# Varying a minibinder against RCG24640

A loop phenylalanine is the landmark of this site on RCG24640, isoform CRA_c, where nonpolar side chains lie among charged ones. The binder is a 69-residue minibinder that meets the site with two helices and nearby loops. All structures and binding outcomes here are computed, and none is measured.

Target sequence: MVKLTAELIEQAAQYTNAVRDRELDLRGYKIPVIENLGATLDQFDAIDFSDNEIRKLDGFPLLRRLKTLLVNNNRICRIGEGLDQALPCLTELILTNNSLVELGDLDPLASLKSLTYLSILRNPVTNKKHYRLYVIYKVPQVRVLDFQKVKLKVSIAHCCEASQSWPLLSLPGFLKLAY

Starting binder, the first lead: GERLAQENLRHLLGQSIGTDDSDEEKQENARIAMRFYLIYNPGYDFDGVVADLAPPYQQFYRDVKRELQ

Modelled complex:
């Protein structure tokens, strides 16, 4: 287990990536807890926490610049409630191969208004009944879920929202689109 | 690691190609995955992942690599 300290952040690789974003590479340090990110001085567009031992997506200070967060191959089982307050511009969140189990564990993501790209592949929650539909309804701003563009379900979700004054919305067609 | 990234991309591409989606949708989703993995895994070798795919997907991979130079 390696504590995430200001010294580690200073020593970690920092570079301009292929899309001209400033990236901090914290991959593979056996970090158990996200903390001390104030030491980044909000100077990064992307932070890569892949291949660590993080259990909670929590502990962020205000990072106005951060738009991409890679947390592949961790042990994340909980998402912090105030994530939107800490990361107001977060656009891409990749949680592939973590430990999120219940559909309700995803609810805090709904407040991330800029979130456009989301992956929760290889989490136990993806095996829950109606997983993809749940996420599309709960996080309607997402346009690419699990590396698949969101299609007809976005239209249905928007229709449900716009038509709340209408007496009825048919479920049979809705269930067909879940496949 | 590199091996895990290769395994994840192989899985994603296999899922995309194996669906009942249109060829256009399959290709679009494959490009999304290829682009992501090439951007965020610099220096990793994914040539072996795409080598078993049909020629259009191999060409998409080469096009994405060229775009990200």

## Trial 1: glutamate in place of Gln15

Binder Gln15, in helix 1, only grazes target Leu121. With glutamate there, the predicted interaction is essentially undisturbed. The new side chain brushes target Gln148 instead, probably too lightly to matter, and the mutation is not kept.

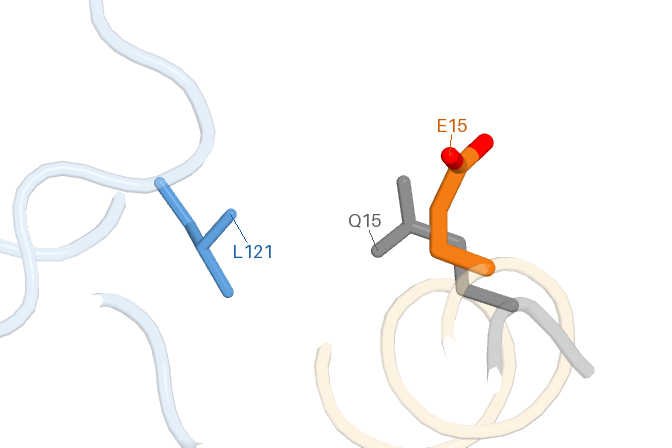
Glutamate (orange) in place of binder Gln15 (gray), with target Leu121 (blue). These views use one predicted model apiece and draw its polar contacts as dashes; a bond that most other predictions lack is treated as absent in the text.

## Trial 2: isoleucine in place of Phe36

Binder Phe36, in helix 2, rests against target Leu70, Ile94 and Phe147. Introduce isoleucine and what you get is a steep decline in predicted binding. The variant cannot be placed reliably, so its contacts are unknown. A shorter, beta-branched side chain may fit this patch poorly. The current lead stands.

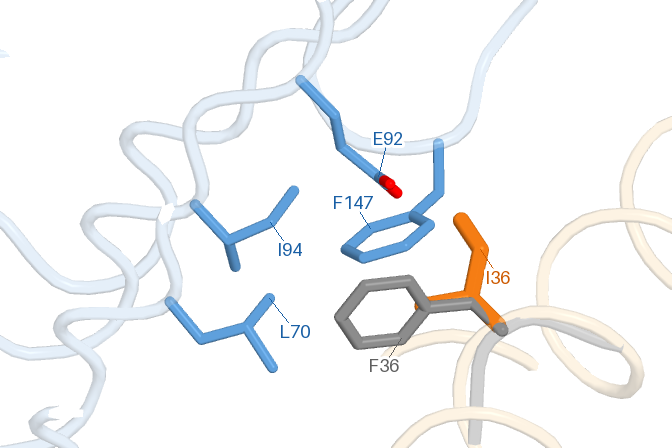
Isoleucine in place of Phe36, overlaid on the earlier design's pose, with target Leu70, Glu92, Ile94 and Phe147.

## Trial 3: histidine in place of Phe36

This mutation exchanges the same ring, lying on target Leu70, Ile94 and Phe147, for a smaller, polar one. Against the target, the histidine form is predicted to perform better than the current lead, and it takes over.

His36 keeps Ile94 and Phe147, gives up Leu70 and hydrogen-bonds to target Glu92. A polar side chain that still packs plausibly suits a nonpolar patch bordered by an acid. The gain comes although binder Tyr40 loses its hydrogen bonds to target Arg27 and Glu92, and binder Asn41 loses its own to Arg27.

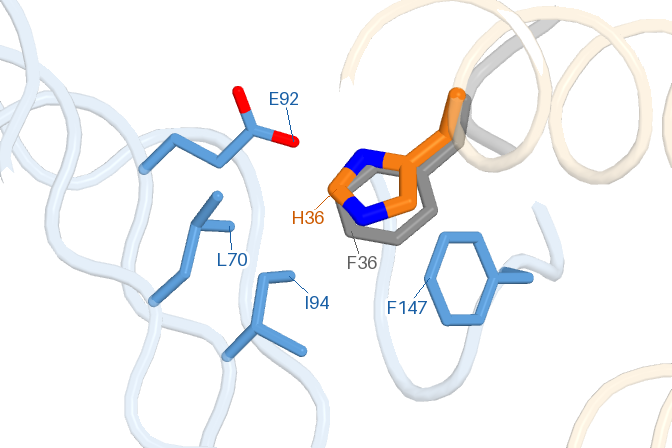
Histidine in place of Phe36, with target Leu70, Glu92, Ile94 and Phe147.

## Trial 4: aspartate in place of Tyr40

Binder Tyr40, in helix 2, covers target Thr68 and Leu70. Due to the aspartate, the modelled interaction is severely undermined. Asp40 touches Leu70 but not Thr68, and puts a negative charge near target Glu92. Binder His36 shifts from target Ile94 to Tyr117, and binder Glu28 stops packing against target Lys149. Repulsion and lost packing probably both contribute. Tyr40 stays.

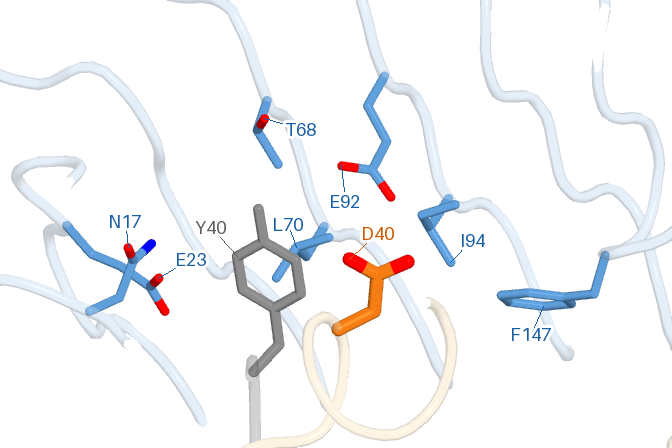
Aspartate in place of Tyr40, with target residues including Thr68, Leu70 and Glu92.

## Trial 5: valine in place of Ile32

Binder Ile32, in helix 2, leans on target Lys149. Introduce valine and what you get is no real shift in predicted binding. Val32 has no lasting contact, and binder Glu28 loses its packing and salt bridge with Lys149. Meanwhile, binder His11 and Ile39 pick up target Leu121 and Ala18, respectively, which may compensate. Ile32 is retained.

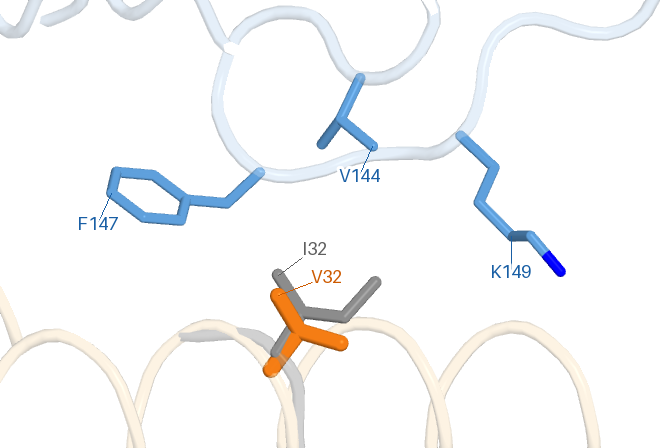
Valine in place of Ile32, with target Val144, Phe147 and Lys149.

## Trial 6: isoleucine in place of Thr19

Binder Thr19, in the loop between helices 1 and 2, skims target Gln148. The isoleucine form is predicted to perform worse than the current lead and is dropped. Ile19 makes a backbone hydrogen bond to target Lys151, while binder Asn8 loses its packing against target Thr96. These contacts do not clearly explain the decline.

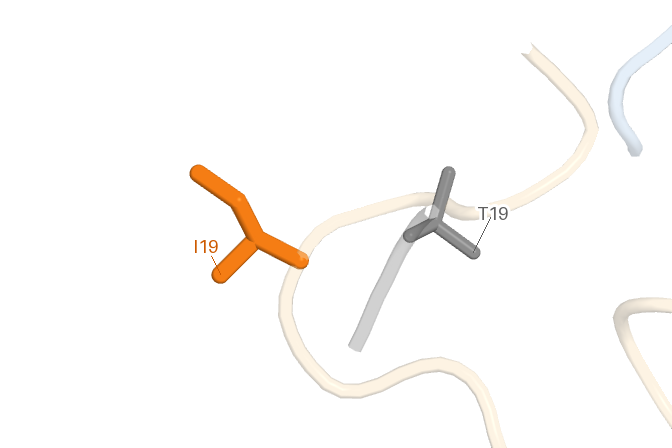
Isoleucine in place of Thr19, with the old binder overlaid on the new pose and no target residue near enough to draw.

## Trial 7: asparagine in place of His36

Binder His36 hydrogen-bonds to target Glu92 and sits against Ile94 and Phe147. Due to the asparagine, the predicted interaction is undermined. Asn36 keeps the Glu92 bond and the Phe147 contact, and binder Tyr40 regains its bond to Glu92, but the Ile94 contact disappears. Hydrogen bonds apparently cannot make up for the shorter reach. His36 stays.

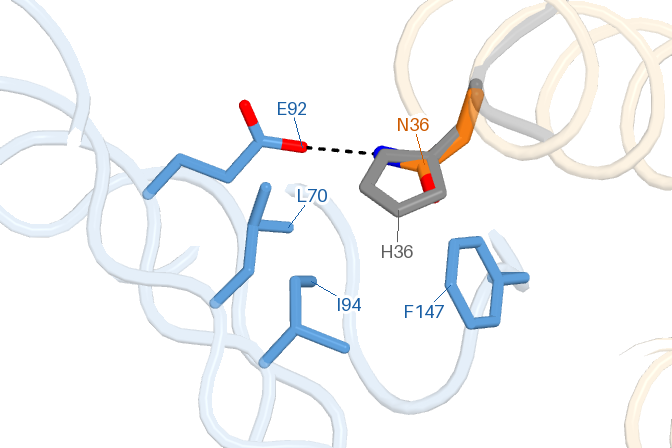
Asparagine in place of His36, with target Leu70, Glu92, Ile94 and Phe147.

## Trial 8: alanine in place of Leu12

Binder Leu12, in helix 1, contacts target Leu121 and Phe147. Introduce alanine and what you get is an improvement in predicted binding, so this variant becomes the current lead.

Ala12 touches only Phe147, but binder His11 now meets Leu121 and binder Ile32 reaches Phe147. Removing bulk may let both helices settle around the target's ring, and alanine's strong helix preference could also help.

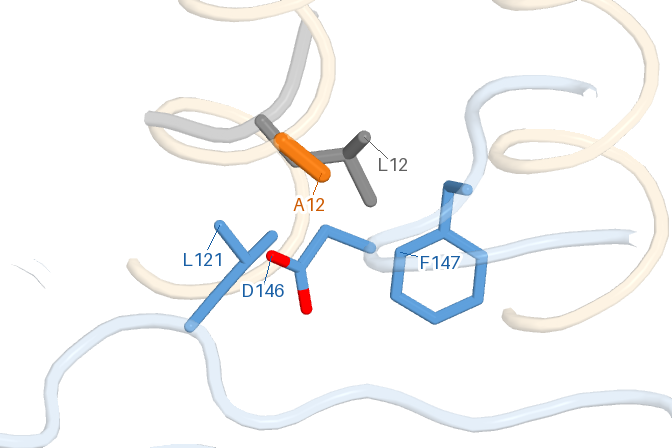
Alanine in place of Leu12, with target Leu121, Asp146 and Phe147.

## Trial 9: serine in place of Glu7

Binder Glu7, in helix 1, forms a salt bridge with target Arg122. Against the target, the serine form is expected to perform on a par with the current lead. Ser7 hydrogen-bonds to the same arginine, suggesting that a neutral polar partner suffices. The mutation is not carried forward.

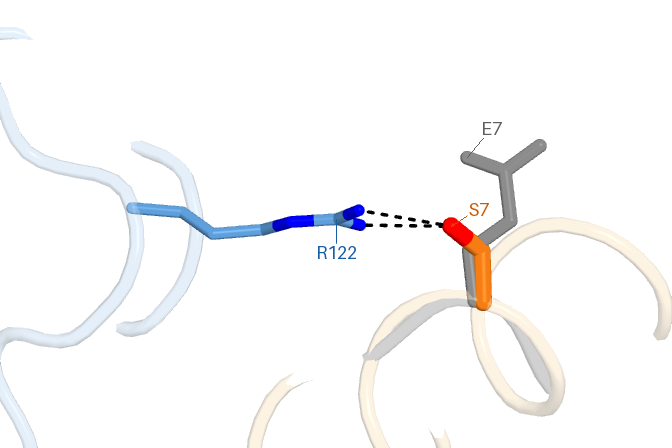
Serine in place of Glu7, with target Arg122.

## Trial 10: methionine in place of Ile32

Binder Ile32 now lies against both target Phe147 and Lys149. With methionine, the computed interaction is largely undisturbed. Met32 keeps Lys149 and exchanges Phe147 for target Val144, seemingly an even trade of nonpolar contacts. Ile32 remains.

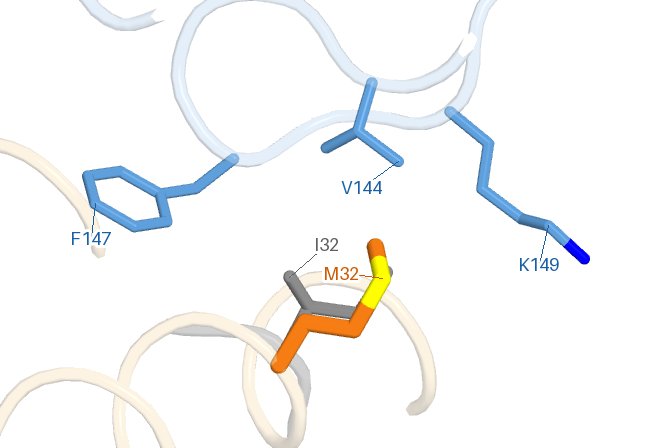
Methionine in place of Ile32, with target Val144, Phe147 and Lys149.

## Trial 11: tryptophan in place of Glu28

In the current lead, binder Glu28 of helix 2 hardly reaches target Lys149. Introduce tryptophan and predicted binding scarcely shifts. The indole lies against the lysine, but covering a flexible, charged side chain may be worth little. The mutation is set aside.

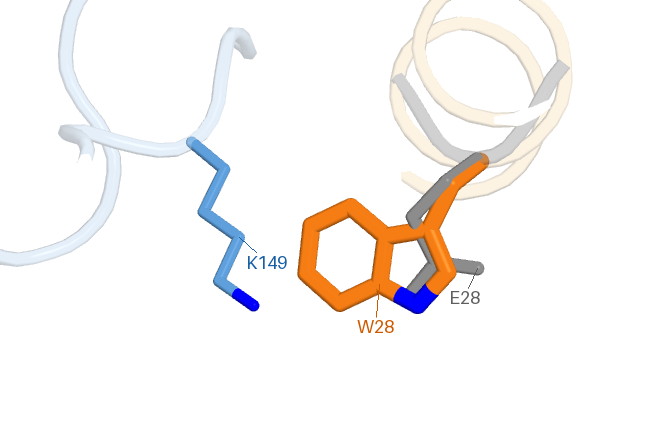
Tryptophan in place of Glu28, with target Lys149.

## Trial 12: lysine in place of Asn41

Binder Asn41, in the loop after helix 2, again hydrogen-bonds to target Arg27 in the current lead. The lysine form is predicted to perform about equally well. Lys41 gains a salt bridge with target Asp48 and a hydrogen bond to target Ser50, but sits near the positive Arg27. Attraction and repulsion may cancel, and Asn41 stays.

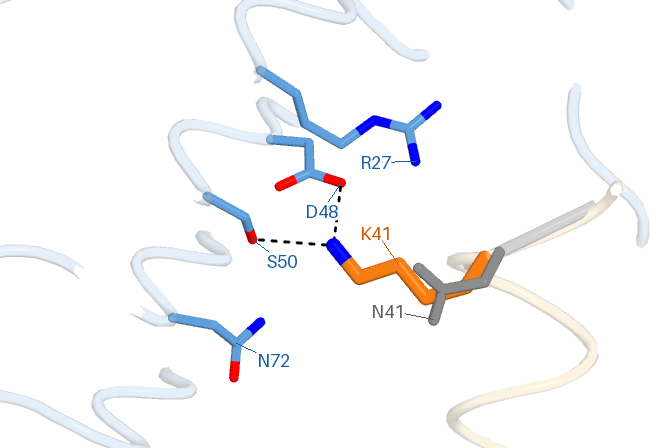
Lysine in place of Asn41, with target Arg27, Asp48, Ser50 and Asn72.

## Trial 13: valine in place of Tyr44

Binder Tyr44, a loop residue, also hydrogen-bonds to target Arg27. Valine leaves the modelled interaction about where it was. Val44 holds no stable contact, which suggests that this hydrogen bond contributes little. The current lead is unchanged.

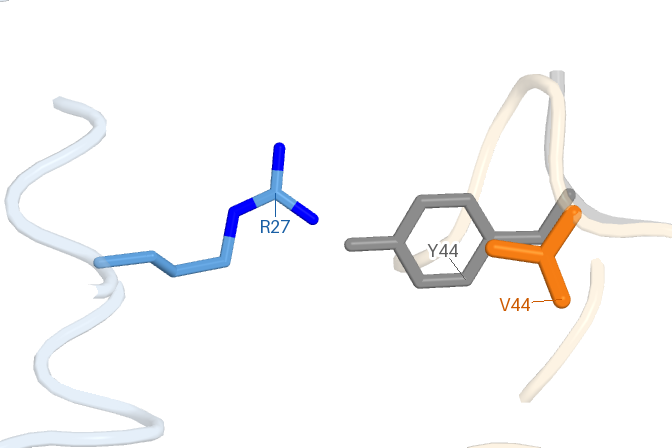
Valine in place of Tyr44, with target Arg27.

## Trial 14: glutamine in place of His36

Binder His36 still bonds to target Glu92 and contacts Ile94 and Phe147. Introduce glutamine and what you get is no clear shift in predicted binding, so histidine stays.

Gln36 touches Ile94 and Phe147 without the Glu92 bond, and binder Ser16 gains contact with target Gln148. Glutamine is one methylene longer than asparagine, and the comparison suggests that reaching Ile94 matters more than bonding to Glu92.

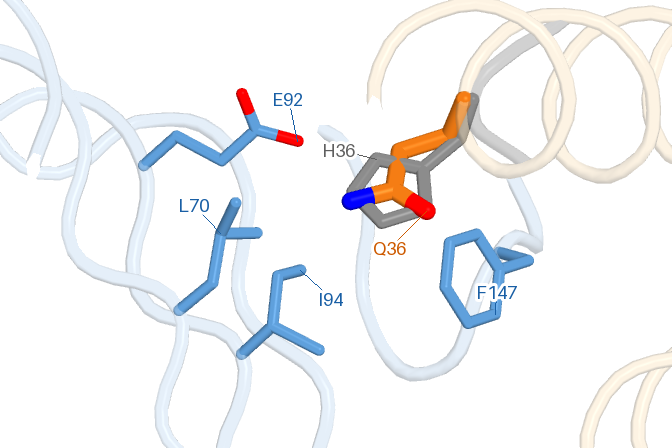
Glutamine in place of His36, with target Leu70, Glu92, Ile94 and Phe147.

## Trial 15: isoleucine in place of Gln15

Binder Gln15 now grazes target Leu121 and Gln148. Against the target, the isoleucine form is computed to be on a par with the current lead and is not kept. Ile15 meets the same pair just as faintly, so its nonpolar surface probably finds little to bury.

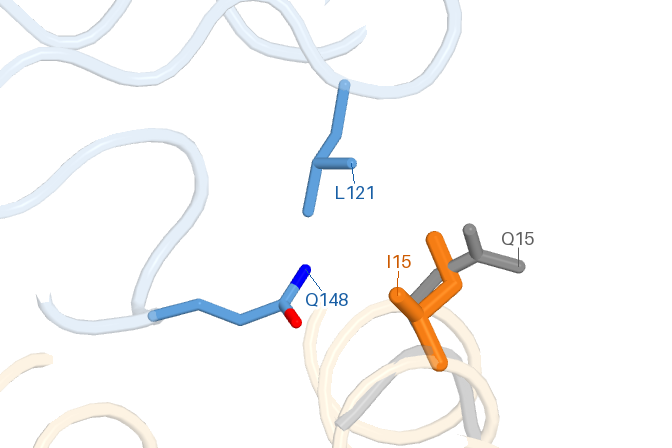
Isoleucine in place of Gln15, with target Leu121 and Gln148.

## Trial 16: aspartate in place of Glu28

Binder Glu28 has only marginal contact with target Lys149. With the shorter acid, the predicted interaction is practically undisturbed. Asp28 forms a salt bridge with the lysine, but competition from water may leave little net benefit. Glu28 is retained.

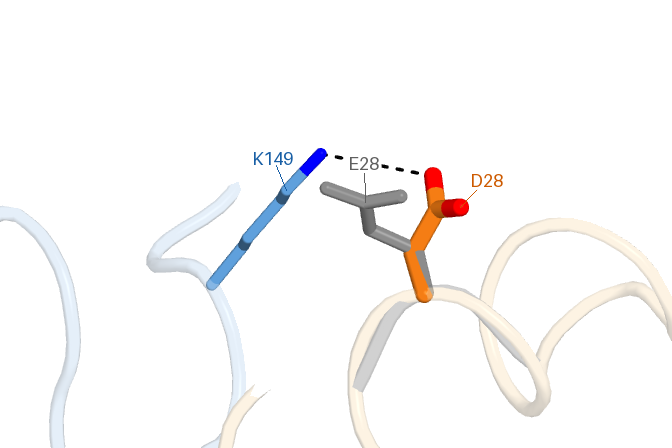
Aspartate in place of Glu28, with target Lys149.

## Histidine in place of Phe36 with alanine in place of Leu12

The best design overall is the trial 8 variant, which carries these two mutations. It is predicted to bind far better than the start, and its interface is modelled with confidence.

Final sequence: GERLAQENLRHALGQSIGTDDSDEEKQENARIAMRHYLIYNPGYDFDGVVADLAPPYQQFYRDVKRELQ

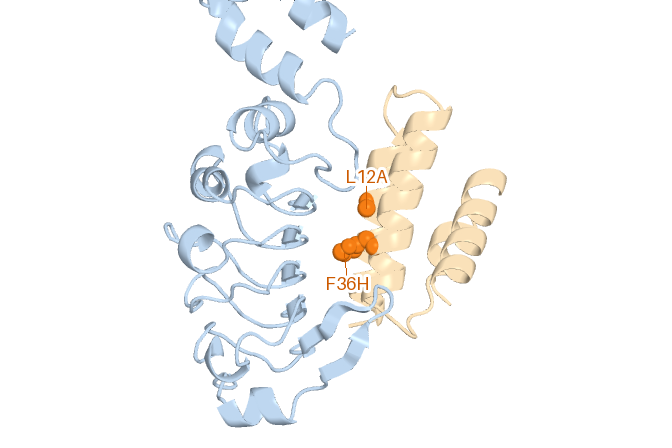
The whole final complex, with the target pale blue, the binder pale orange and the changed side chains, Ala12 and His36, as orange spheres.

## What this target wants from a binder

The predictions favor an interface built around target Phe147, which binder Ala12, Ile32, Ala33, His36 and Tyr37 all touch. Position 36 does best with a polar side chain long enough to reach target Ile94, either histidine or glutamine. Position 12 favors small alanine over leucine. At position 40, tyrosine lying across target Thr68 and Leu70 is strongly preferred to aspartate, the only alternative tried.

Around this core, binder Asn8 hydrogen-bonds to target Asn73 and Arg122, binder Asp21 pairs with target Lys151, and binder Asn29 bonds to the backbone of target Lys149, though no trial varies these three. Binder positions 7, 15, 28, 32, 41 and 44 tolerate the substitutions tried, and new salt bridges at 28 and 41 bring no clear predicted gain.

The predictions argue against isoleucine or asparagine at 36, isoleucine at loop position 19, and a short acid at 40 beside target Glu92.